User: How does this starting minibinder sit on its target, a Nudix hydrolase domain-containing protein from Streptomyces?

Target: MPQKTASSGRSYAAHYADVHLIVRQGDEILMGRRVESQRVFPGLFQVPAGLMEEDEPAALAAAREFAEETGATVDPADVRFVHLMHHVSTHAGDPRIAFFFEADRWHGTIGNPEPDKCEGWAWHKTAALPEPMPPYLAVAMQHIADGIPYSQYAWPSA

Starting binder: GLKQRTAEEVFKEIMEAMDKLLKDPTPSNKLIVLQLYIVFKKVPGKSPENISKVADKIDEVVEFLKDSDSPDAKYFLRRIEKLRR

Predicted starting complex, target first:
Amino acid sequence: MPQKTASSGRSYAAHYADVHLIVRQGDEILMGRRVESQRVFPGLFQVPAGLMEEDEPAALAAAREFAEETGATVDPADVRFVHLMHHVSTHAGDPRIAFFFEADRWHGTIGNPEPDKCEGWAWHKTAALPEPMPPYLAVAMQHIADGIPYSQYAWPSA
Amino acid sequence: GLKQRTAEEVFKEIMEAMDKLLKDPTPSNKLIVLQLYIVFKKVPGKSPENISKVADKIDEVVEFLKDSDSPDAKYFLRRIEKLRR
Repeated sequence: MPQKTASSGRSYAAHYADVHLIVRQGDEILMGRRVESQRVFPGLFQVPAGLMEEDEPAALAAAREFAEETGATVDPADVRFVHLMHHVSTHAGDPRIAFFFEADRWHGTIGNPEPDKCEGWAWHKTAALPEPMPPYLAVAMQHIADGIPYSQYAWPSA
Repeated sequence: GLKQRTAEEVFKEIMEAMDKLLKDPTPSNKLIVLQLYIVFKKVPGKSPENISKVADKIDEVVEFLKDSDSPDAKYFLRRIEKLRR
């Protein structure tokens, strides 16, 4: 959990921040199924993603997660912002700032260096994305397709 | 179908990336080395000799960058220190 510093009893927002990289090849994107033994979203399809580390810019975190999870590399100059989702995580109930980036260029071969976390990565048509996906991710990807740069998810309406 | 780079392929790539960084220390060249080091750490089948060569080359890069005031060089130095343990 993020730590907050209170002064005079005041409380300020503390959020985890995570990043997502939508890697595109033509009309396909890179997705992989989380292994069934995962604590969070077992068996669900994901994009390369993870928490930002201390002292880490969001776009660089996206590049790092891509390298960690696929073994390929991406020039951070090719990482483009596409969406920000302010949401309450459905698995933990904590508030999150979720960055979504895109890339359509990378170096090396996409493999699966974390087979204990992911069943492997494959290309999926954007018109026929695999199921199941985490609900927040499905919503974010629809917003990205619609060109919407910001959304709120799992907060009370109005 | 999974595809994987071999340890020898990744070794060659990170050594070339570090050579490129030393010749032209752009922000992109620094950030690519950080990513390739992550990939190198994870790839199975690394020889002890190649592990040592990468460690020595990283020491050379660190020495080359240690007095730079650029934000990307400072970021590289902090991140590589964390990645090396």

Advisor: Binder helix 2 lies across the target's helical stretch from Leu60 to Glu68 and the loop after it, with binder Gln35 hydrogen-bonding to the backbone of target Val74. Helix 4 brings Tyr75 and several basic residues to the target's acidic loop around Glu53, Asp55 and Glu56. All structures and effects on binding here are computed, not measured.

User: Can you tell me whether p.Arg79Lys in the binder damages the interface?

Advisor: No, predicted binding holds. Arg79, on helix 4, forms salt bridges with target Glu53 and Glu56, close to the like-charged Arg64. Lysine keeps the Glu53 bridge and rests against Glu56, so either positive side chain seems adequate. The starting design remains the incumbent, the best so far.

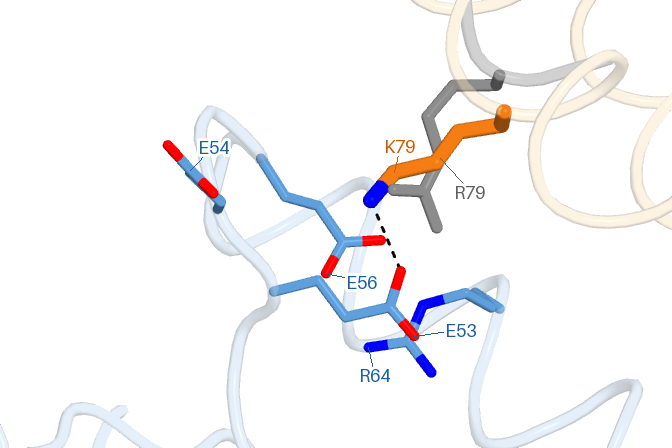
Binder p.Arg79Lys near target Glu53, Glu56 and Arg64, with the old side chain gray, the new one orange and target residues blue. Here and below, any dashes link polar atoms that lie close in one sampled model; the text counts only contacts that most of the models share.

User: Tell me whether p.Lys42Glu affects binding.

Advisor: It seems to: predicted binding weakens. Lys42, on helix 2, lies against target Glu68, Pro113 and Glu114, forming a salt bridge with the last. Glutamate makes no lasting contact, probably because this acidic patch repels it. Lysine stays.

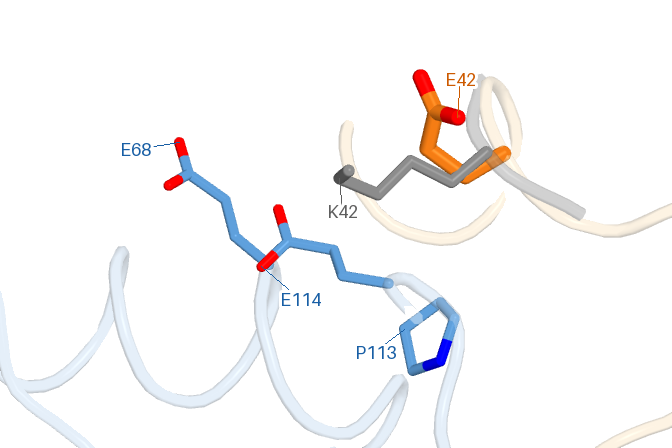
Binder p.Lys42Glu with target Glu68, Pro113 and Glu114.

User: Is p.Leu36His bad news for binding?

Advisor: No, the prediction is neutral. Leucine and histidine both lean on target Thr73 from helix 2, suggesting that this contact tolerates a more polar side chain. The incumbent is unchanged.

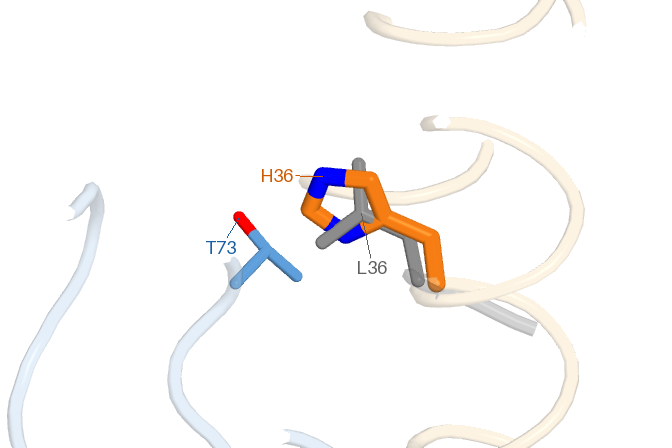
Binder p.Leu36His with target Thr73.

User: Does p.Val39Tyr damage the interface?

Advisor: Yes, predicted binding suffers badly. Val39, on helix 2, sits against target Gly71, where the missing side chain allows a close approach to the backbone. With tyrosine, the binder cannot be placed reliably. The ring may be too bulky, and the variant is dropped.

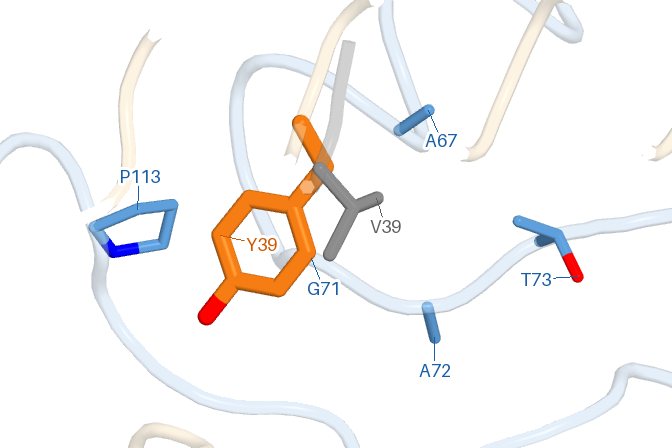
Binder p.Val39Tyr with target Ala67, Gly71, Ala72 and Thr73.

User: Does p.Tyr75Ala affect binding?

Advisor: It appears to: modelled binding weakens. The Tyr75 ring on helix 4 covers target Pro57 and Leu60, whereas alanine only grazes Asp55. Binder Ser28 also loses its hydrogen bond to target Asp75. New hydrogen bonds from binder Arg5 and Arg79 apparently cannot make up for the lost nonpolar contact, so tyrosine stays.

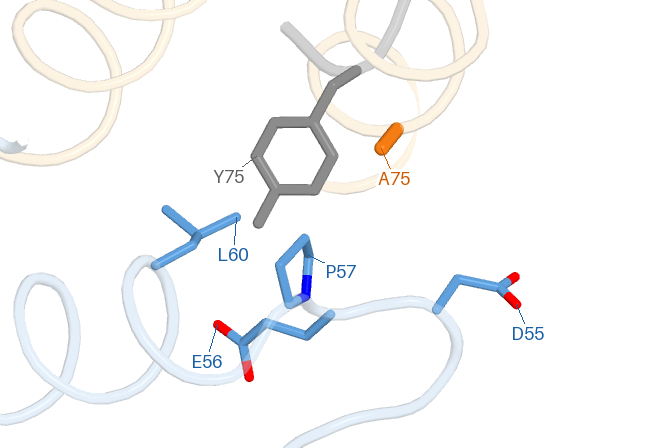
Binder p.Tyr75Ala with target Asp55, Pro57 and Leu60.

User: Is p.Lys42Arg bad news?

Advisor: Yes, binding is predicted to suffer. Arginine keeps the salt bridge to target Glu114 and adds both a salt bridge to Glu68 and a hydrogen bond to its backbone, though it no longer lies against Pro113. These contacts do not readily explain the decline, but positive charge alone seems insufficient. Lysine is retained.

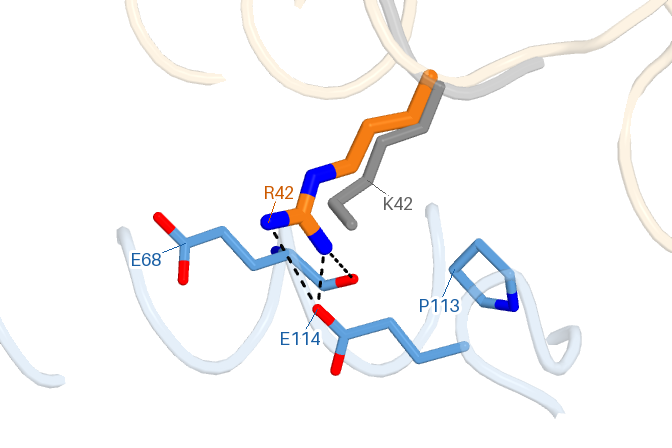
Binder p.Lys42Arg with target Glu68, Pro113 and Glu114.

User: Would p.Val39Ile damage the interface?

Advisor: No, it likely benefits binding in the model. Isoleucine keeps valine's contact with target Gly71 and also reaches Ala67 and Ala72. One extra carbon plausibly fills a shallow hollow that cannot take tyrosine. Elsewhere, target Glu56 loses its salt bridge with binder Arg79 and gains a hydrogen bond from Tyr75. This variant becomes the incumbent.

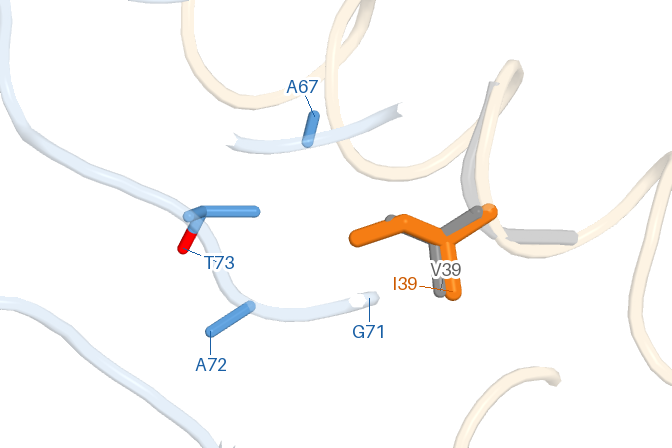
Binder p.Val39Ile with target Ala67, Gly71 and Ala72.

User: Tell me whether p.Lys42Tyr changes how it binds.

Advisor: It seems to: computed binding weakens. In the incumbent, Lys42 hydrogen-bonds to the backbone of target Glu68 and pairs with Glu114. Tyrosine, uncharged and stiffer, holds neither. Alongside the glutamate and arginine results, this suggests that the site suits lysine's combination of charge and slender shape. The replacement is set aside.

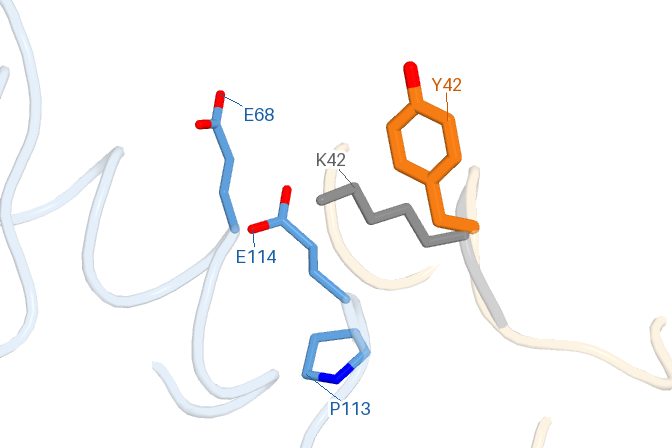
Binder p.Lys42Tyr with target Glu68, Pro113 and Glu114.

User: Is p.Gln35Gly bad news for binding?

Advisor: Yes, predicted binding falls steeply. Besides its hydrogen bond to the backbone of target Val74, Gln35 nestles against Ala63, Ala67 and Thr73. Glycine has no side chain for either job and may also loosen helix 2. No dependable arrangement of the complex emerges, so these causes cannot be separated. Glutamine stays.

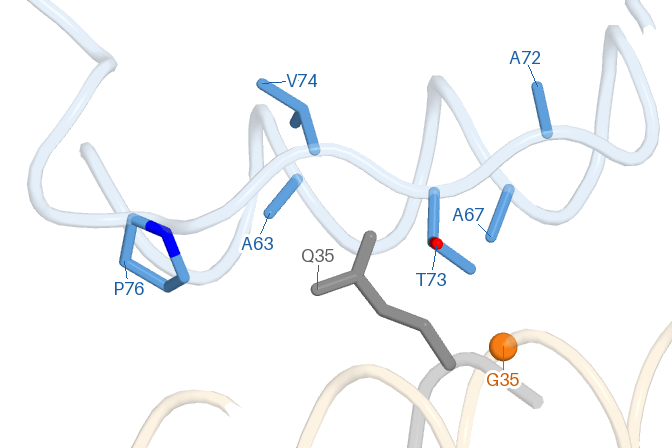
Binder p.Gln35Gly with target Ala63, Ala67, Thr73 and Val74.

User: Can you tell me whether p.Tyr75Trp harms the interface?

Advisor: No, binding is expected to hold. Tryptophan covers target Glu56, Pro57 and Leu60 as tyrosine does, and trades the hydrogen bond to Glu56 for one to the backbone of Asp55. Given the alanine result, a broad ring seems to be what counts. With no clear gain, the incumbent keeps tyrosine.

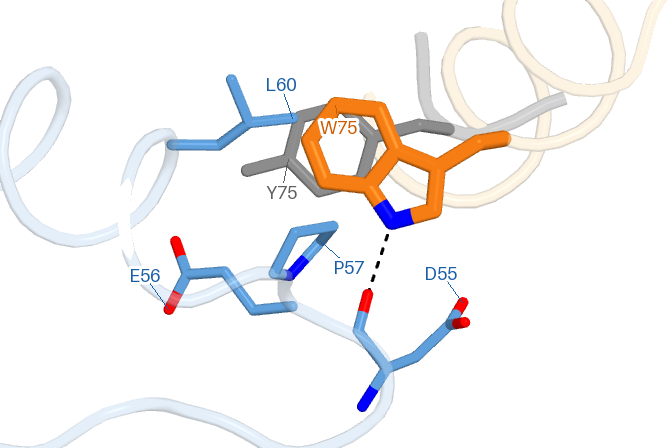
Binder p.Tyr75Trp with target Asp55, Glu56, Pro57 and Leu60.

User: Does p.Leu31Ser affect binding?

Advisor: It seems to: predicted binding improves. Leu31, on helix 2, touches target Leu60 and Pro76, while serine touches only Pro76. Binder Lys42 also loses its hydrogen bond to the Glu68 backbone. The contacts do not explain the gain, though a smaller residue might let the helix settle more comfortably. The new incumbent carries both Ser31 and Ile39.

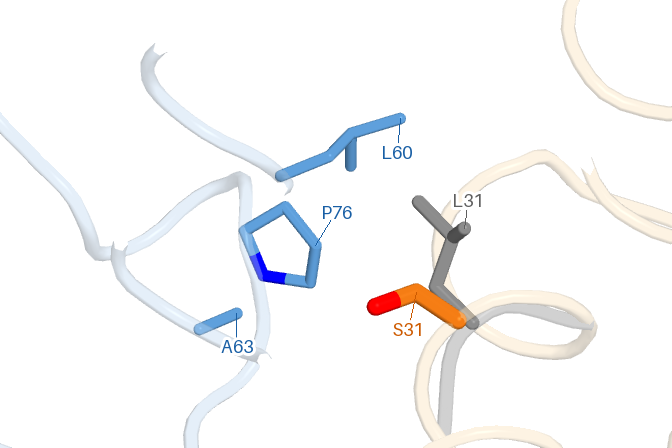
Binder p.Leu31Ser with target Leu60 and Pro76.

User: On this incumbent, is p.Arg79Lys bad news?

Advisor: No, the prediction is neutral here too. Both side chains form a salt bridge with target Glu53, and both sit near the positive Arg64, so the electrostatics probably change little. Arginine stays.

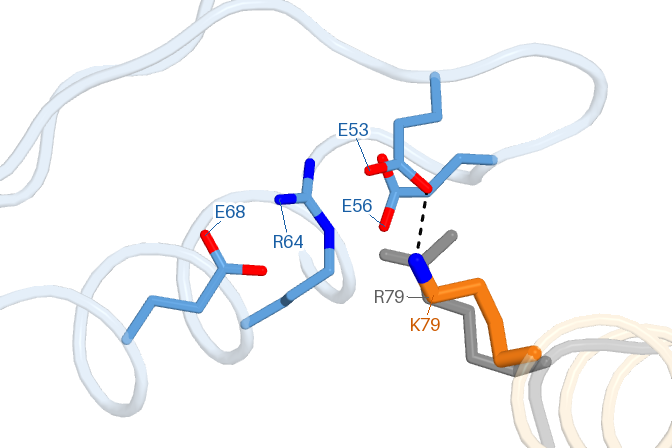
Binder p.Arg79Lys with target Glu53, Glu56 and Arg64.

User: Does p.Leu2Thr damage the interface?

Advisor: No, modelled binding holds. Leu2, in the binder's N-terminal loop, only brushes target Gly111, Asn112 and Trp121, and threonine makes no consistent contact. Such a glancing touch probably contributes little. The incumbent stands.

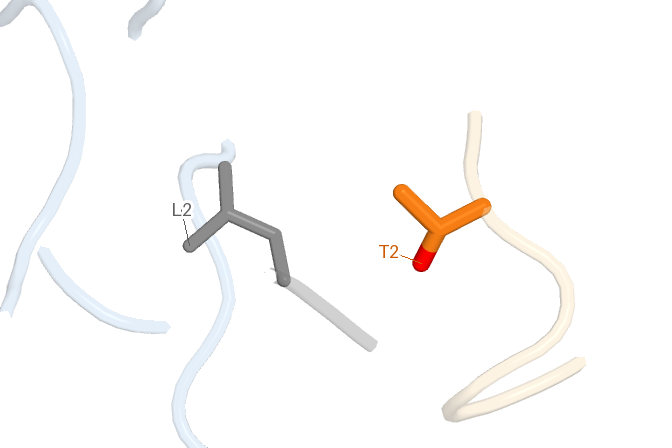
Binder p.Leu2Thr, with the old binder laid onto the new pose and no target residue close enough to draw.

User: Tell me whether p.Ile39Arg affects binding.

Advisor: It seems to: predicted binding weakens sharply. Arginine still meets target Gly71 but gives up isoleucine's contacts with Ala67 and Ala72. A long, charged side chain probably fits poorly among these small residues, consistent with tyrosine's apparent excess of bulk. Isoleucine stays.

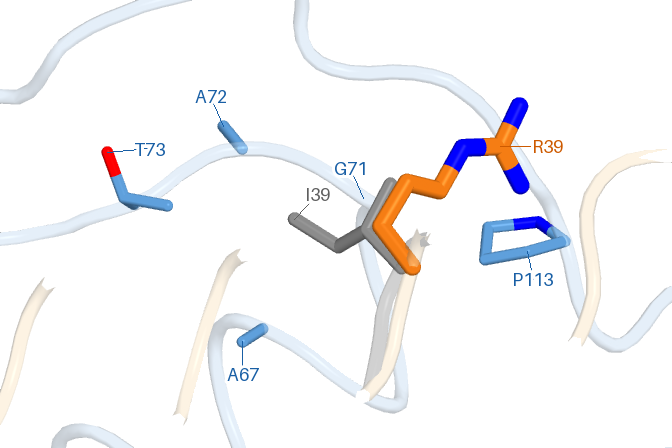
Binder p.Ile39Arg with target Ala67, Gly71 and Ala72.

User: Is p.Glu13Asp bad news for binding?

Advisor: No, it is predicted to make little difference. Glu13, on helix 1, just skims target His107, and the shorter aspartate has no persistent contact. Binder Lys42 regains its hydrogen bond to the Glu68 backbone without evident benefit. The incumbent is unchanged.

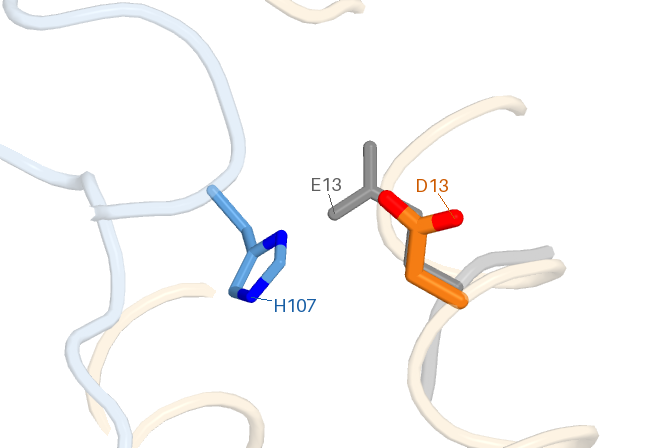
Binder p.Glu13Asp with target His107.

User: Which design is best overall?

Advisor: The one carrying p.Val39Ile and p.Leu31Ser. It is predicted to bind far better than the starting design, and its interface is modelled with confidence.

Final binder: GLKQRTAEEVFKEIMEAMDKLLKDPTPSNKSIVLQLYIIFKKVPGKSPENISKVADKIDEVVEFLKDSDSPDAKYFLRRIEKLRR

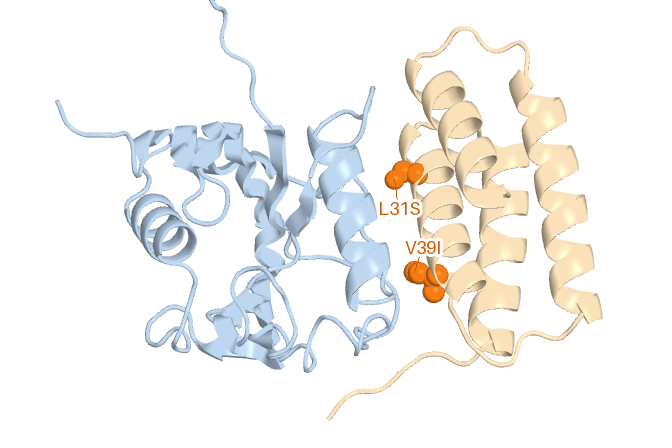
The whole final complex, with the target pale blue, the binder pale orange and the side chains that differ from the start as orange spheres.

User: What does this target want from a binder?

Advisor: The predictions favor an interface built on helix 2. They favor glutamine at binder position 35, bonded to the backbone of target Val74, and a compact, branched, nonpolar residue at 39, with isoleucine the best tried against Ala67, Gly71 and Ala72. Position 42 suits lysine, facing target Glu114, and position 31 does better with serine than leucine beside target Pro76.

On helix 4, they favor tyrosine or tryptophan at 75, covering target Pro57 and Leu60. Arginine and lysine serve equally at 79, opposite target Glu53. Binder positions 2, 13 and 36 tolerate the replacements tried.

The predictions argue most strongly against glycine at 35 and bulky or long, charged side chains at 39. They also disfavor removing the ring at 75 and putting glutamate, tyrosine or even arginine at 42.